# Designing a minibinder against a bacterial carrier domain

Our target is a bacterial carrier domain-containing protein: MEELLTKVRTAFQSAFSIDPQTVTIDTVPSDVPAWDSMGHVTLASSLEQAFGLTFDVDDLMAMEDVKSICRVVQSKLGQVQRA

We begin with this 64-residue minibinder: SSLKEFPLAERRRLQERFGDKYKPVYDEFEYQLNRASDDEIEQMRIFYRFLLKLKKAIKEDANQ

Backbone model:
């Protein structure tokens, strides 16, 4: 929800030094010049820090846009809460 | 097939950008990619694993 997107925006700001308000649910890599191959793994690291998660390679491959990032993060958070 | 062209071209660009210091990381990637089947998912997993290892190596070097 809004709290999740706020943390995603913070991760984009940390990774790419961009205005977090420009990041929306519809943002795709072509919208963000710094979101290249190394930028992708940098962003993933920033997301890990923001959410307290760890992503594997399959998670990185699934993070194709902001919408997909939110889906992966929600899924991983649900897994952590099921103990 | 042409499926390997992007990962190999990207490896070359990254080596030009970050230099030959990380040669073991570049070599492991090429070794794994050359063994990979034509399965795009397998090749992209190898590619992302390479990116993660490269980022880690650069970060550890910066901490010295």
């Amino acid at each position: 929800m809004e709290e999740l997107l706020t943390k995603v925006r913070t991760a984009f700001q940390s990774a790419f030094s961009i205005d977090p308000q420009t990041v929306t649910i519809d943002t795709v890599p072509s919208d963000v010049p710094a979101w290249d191959s190394m930028g992708h793994v940098t962003l993933a690291s920033s997301l890990e820090q923001a959410f307290g998660l760890t992503f594997d390679v399959d998670d990185l491959m699934a993070m194709e846009d902001v919408k997909s990032i939110c889906r992966v993060v929600q899924s991983k958070l649900g897994q952590v809460q099921r103990a | 097939s042409s499926l390997k062209e992007f990962p190999l071209a990207e490896r070359r660009r990254l080596q030009e950008r970050f230099g030959d210091k990380y040669k073991p990381v570049y070599d492991e990637f090429e070794y794994q990619l050359n063994r990979a089947s034509d399965d795009e998912i397998e090749q992209m997993r190898i590619f992302y694993r390479f990116l993660l290892k490269l980022k880690k190596a650069i970060k550890e070097d910066a901490n010295q």

The site is a mostly helical patch of the target, with hydrophobic M38, V41, V57, L60 and M61 bordered by polar residues such as S37 and D58. The binder meets it with helices 1 and 3. Every structure and outcome here is computed, with nothing measured. We compare each variant with the parent sequence, the best design so far.

1. We start with R17->S and I41->L, where the old binder residues only graze target D36 and M61, respectively. The pair is predicted to be neutral, and the parent sequence stays. S17 has no steady contact and L41 still just brushes M61, so little seems to be at stake.

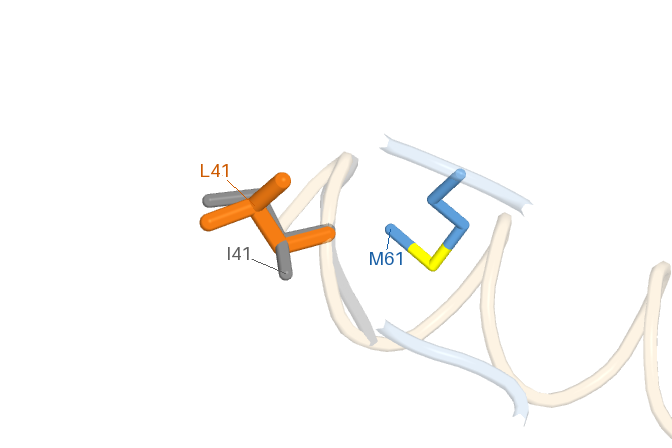
I41->L beside target M61, with the old side chain gray, the new one orange and target residues blue. Each close-up shows one of several predicted models, with close polar atoms joined by dashes; the description keeps to bonds found in a majority of the models.

2. Next come L54->Y and K55->H. Binder L54 rests on target M38, and K55 on V41 and T42. The modelled interface deteriorates. Y54 keeps M38 and H55 meets M38 and V41, but binder L52 loses V41. Two rigid rings may fit this surface less well.

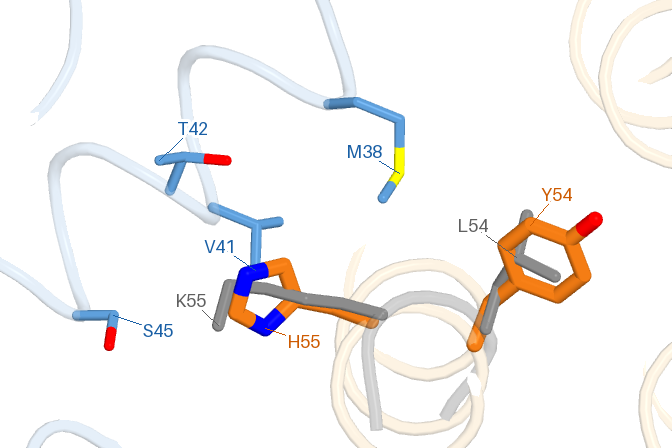
K55->H and L54->Y with target M38, V41, T42 and S45.

3. L14->V shortens a side chain lying against target M38, while R49->K alters one that skims V57. The variant underperforms in silico. V14 hardly reaches M38, and binder E10 stops packing against target S37, although K55 gains a hydrogen bond to target S45. Looser packing along helix 1 is a plausible cause.

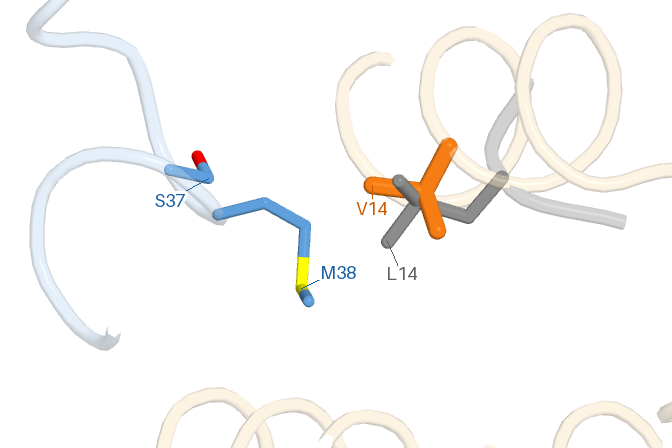
L14->V with target S37 and M38.

4. Now take R45->E and L52->Y. Binder R45 lies across target V57 and M61 and forms a salt bridge with D58, while L52 touches V41 and L60. The predicted loss is large, with no reliable binding pose. Glutamate could repel D58, and tyrosine could crowd the leucine's space.

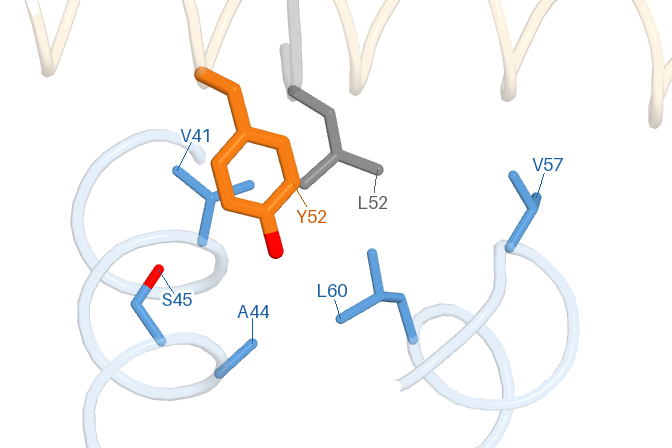
L52->Y with target V41, A44, S45, V57 and L60.

5. L14->E replaces the leucine on target M38, and Y48->T replaces a ring spanning H40, L60 and M61. This is expected to hurt badly, and the binder cannot be placed with confidence. Both changes remove hydrophobic surface, though we cannot separate their effects.

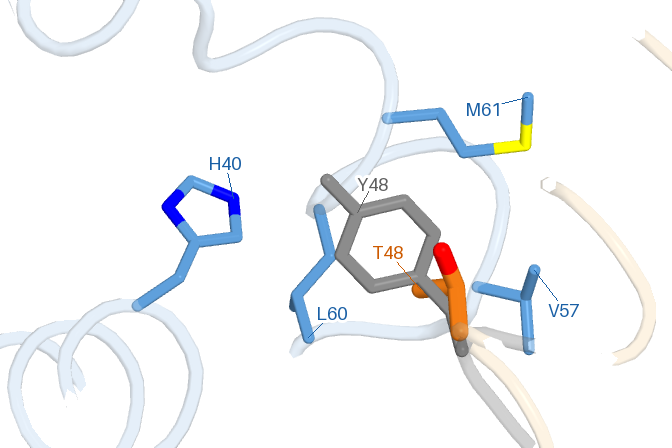
Y48->T with target H40, V57, L60 and M61.

6. Here F18->I, at a residue just brushing target M38, joins L52->Y, at the contact with V41 and L60. The modelled interface deteriorates sharply, leaving the pose uncertain. Two large losses now share Y52, which suggests, without isolating it, that the ring is too bulky.

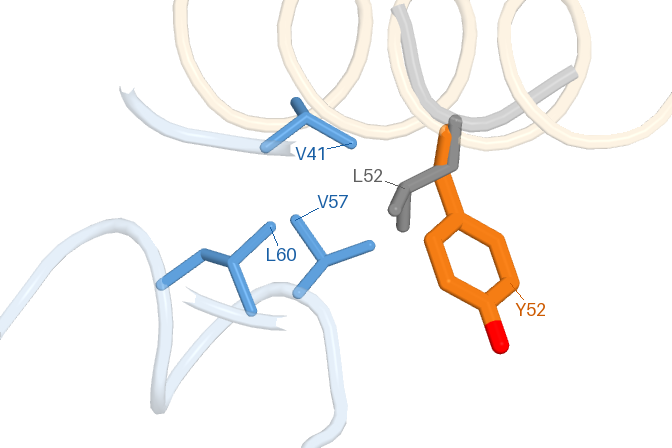
L52->Y with target V41, V57 and L60.

7. We try L51->S and K55->N. Binder L51 covers target S37 and V41, and K55 lies on V41 and T42. The result is a predicted loss. The pose shifts: S51 retains only V41, and N55 scarcely reaches it. Binder E10 trades S37 for M38, and Y48 gains V41 and V57, but L52 loses V41. Small polar side chains probably cover this patch poorly.

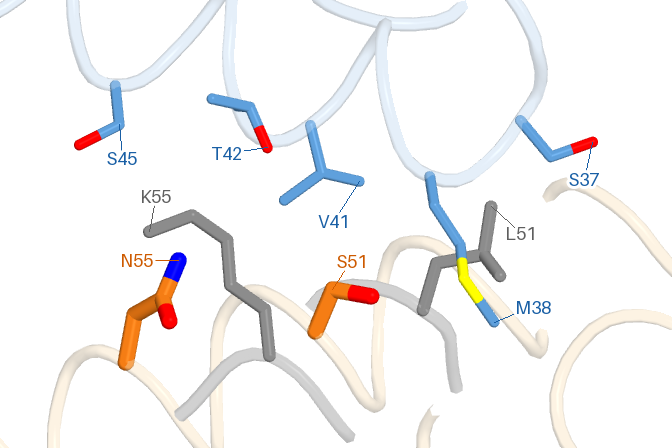
L51->S and K55->N with target S37, M38, V41, T42 and S45.

8. E16->K alters a residue with no steady target contact, and K55->L replaces the lysine on target V41 and T42. The modelled interface improves, and this becomes the parent sequence. K16 stays clear of the target, L55 nestles against M38 and V41, and binder K59 gains a hydrogen bond to target S45. Leucine's fit to these hydrophobic neighbours is the likelier explanation, though the charge reversal may contribute.

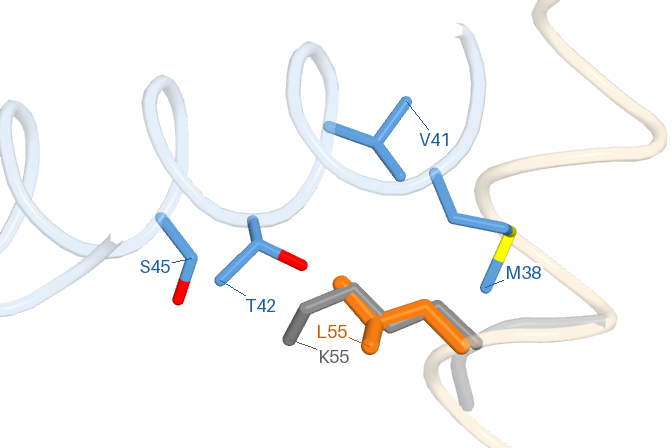
K55->L with target M38, V41, T42 and S45.

9. On that background come R45->W and F47->H. Binder R45 touches target V57 and pairs with D58, while F47 grazes S37. The variant is predicted to be strongly deleterious and has no dependable pose. Tryptophan cannot form the salt bridge, which may explain part of the loss.

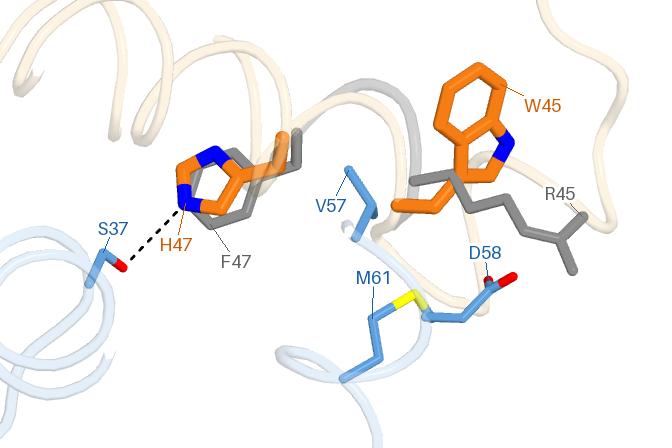
R45->W and F47->H with target S37, V57, D58 and M61.

10. L14->Q replaces the leucine against target M38, and R45->Y the arginine at V57 and D58. Together they underperform by a wide margin in silico, with no trustworthy pose. Every replacement of R45 has removed its positive charge and accompanied a large loss, though always alongside another change.

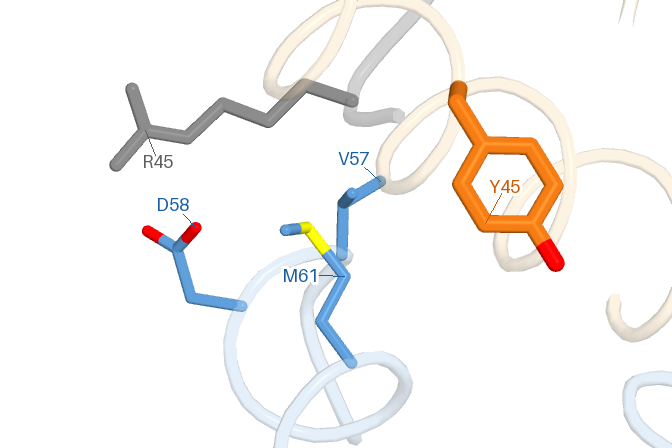
R45->Y, laid onto the parent sequence's pose, with target V57, D58 and M61.

11. Consider L14->F and F18->Y, at two binder residues that both now rest on target M38. We see a large predicted loss. F14 keeps M38, but Y18 has no steady contact. Binder E10 loses its packing on S37, R17 its salt bridge to D36, and Y48 its contact with L60. The bigger residue at 14 may displace its neighbours.

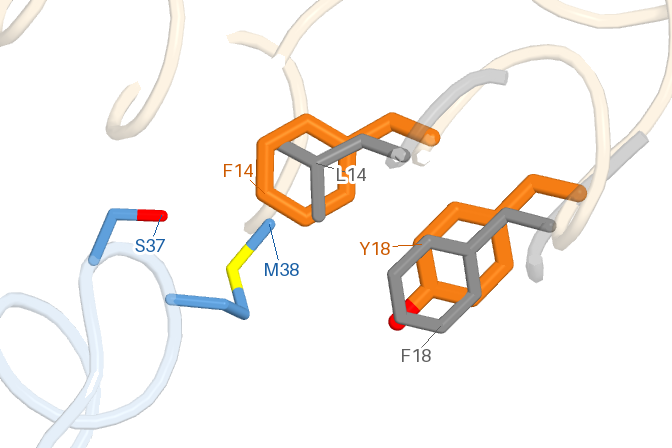
L14->F and F18->Y with target S37 and M38.

12. F6->S and P7->L alter two residues early in helix 1, neither in steady contact with the target. The variant outperforms in silico and becomes the parent sequence. The new residues make no steady contact either, and binder L14 loosens from target M38, so the contacts do not explain the gain. Removing proline might favor the helix.

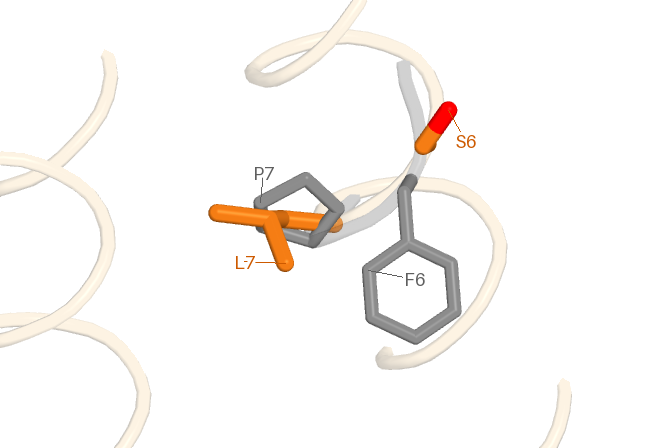
F6->S and P7->L, with no target residue close enough to be drawn.

13. Next are F47->Y, where the binder's ring now sits against target S37, and L55->M, on M38 and V41. The modelled interface deteriorates markedly. M55 keeps both contacts, and Y47 hydrogen-bonds to S37. Binder L14 and Y48 gain packing, but E10 loses S37 and R17 loses D36. The new hydroxyl may compete with E10 for the serine.

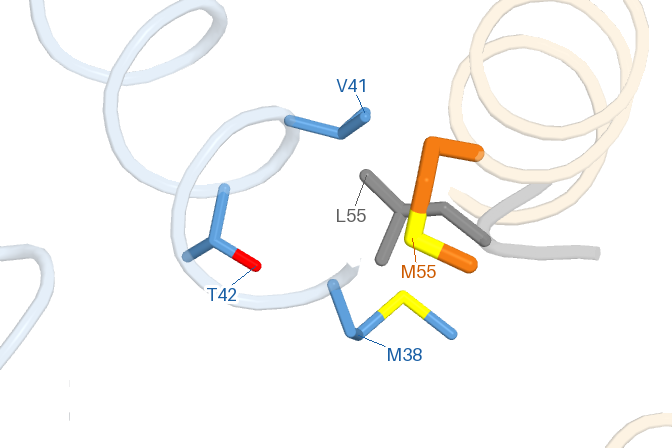
L55->M with target M38, V41 and T42.

14. L14->R replaces a leucine now only skimming target S37 and M38, and R17->Q an arginine paired with D36. The combination is expected to hurt considerably. R14 just brushes M38, Q17 has no steady contact, and binder E10 and L54 lose their packing on S37 and M38, respectively. A long, charged residue at 14 may unsettle this corner.

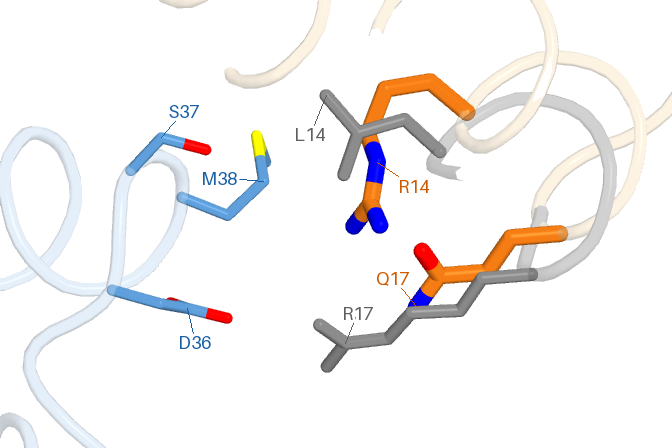
L14->R and R17->Q with target D36, S37 and M38.

15. We pair F47->Y, at target S37, with L54->I, at M38. The predicted loss is large, and the pose is unresolved. Both variants with Y47 fare poorly, casting suspicion on its hydroxyl, although isoleucine's branching could also disturb helix packing.

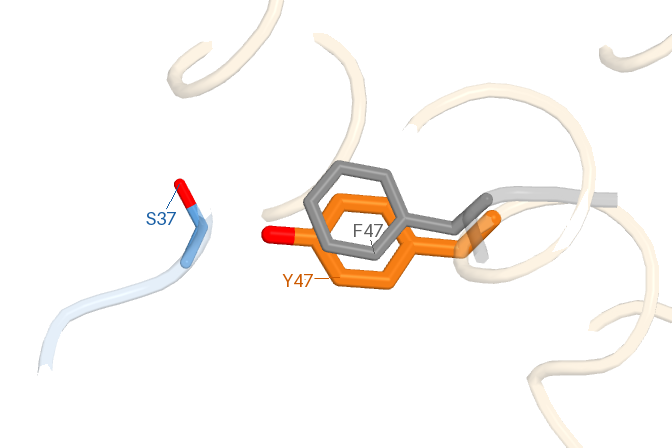
F47->Y, laid onto the parent sequence's pose, with target S37.

16. R17->E reverses the charge paired with target D36, and F18->Y adds a hydroxyl to the ring on M38. This is predicted to be neutral, so the parent sequence stays. E17 has no steady contact, but binder R13 takes over the salt bridge, while Y18 and L14 both meet M38. Arginine at 17 thus looks replaceable, and tolerance of Y18 here points toward F14 as the problem in variant 11.

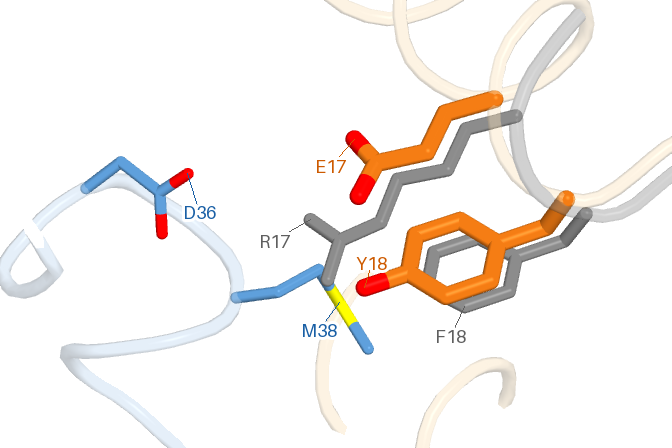
F18->Y and R17->E with target D36 and M38.

The best design overall is variant 12, which carries F6->S, P7->L, E16->K and K55->L. Its modelled interface is confident, and its predicted gain over the start is large. Its sequence is: SSLKESLLAERRRLQKRFGDKYKPVYDEFEYQLNRASDDEIEQMRIFYRFLLKLLKAIKEDANQ

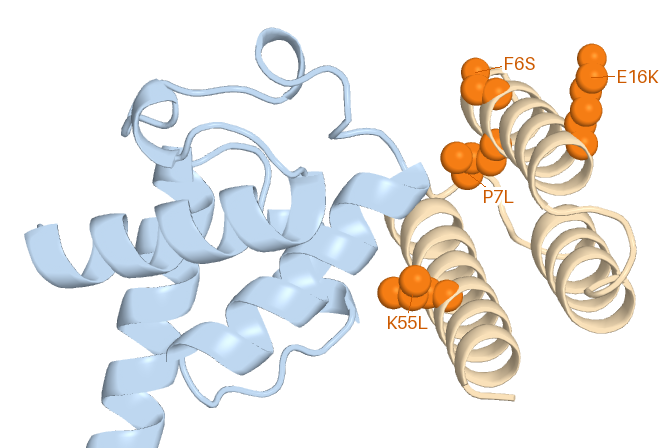
The final complex, with the target pale blue, the binder pale orange and the side chains that differ from the start as orange spheres.

So what does this target want? Since the changes come in pairs, our single-position lessons are inferences. The predictions favor a hydrophobic face on binder helix 3: leucines at 51, 52, 54 and 55 covering target M38, V41 and L60, with Y48 across H40, V57 and M61, and M44 on M61. Around that face, they favor R45 opposite target D58, and F47 and E10 at S37, while binder K59 reaches target S45. On helix 1, they favor leucine at 14, an aromatic ring at 18, and apparently an arginine within reach of target D36. Serine at 6 and leucine at 7 are favored together, for reasons the contacts leave open.

The predictions argue against tyrosine at binder positions 47 and 52, small polar residues at 48, 51 and 55, and giving up the positive charge at 45. They also favor leaving L14 alone, since every variant replacing it underperforms in silico, even when the leucine's own contact is light.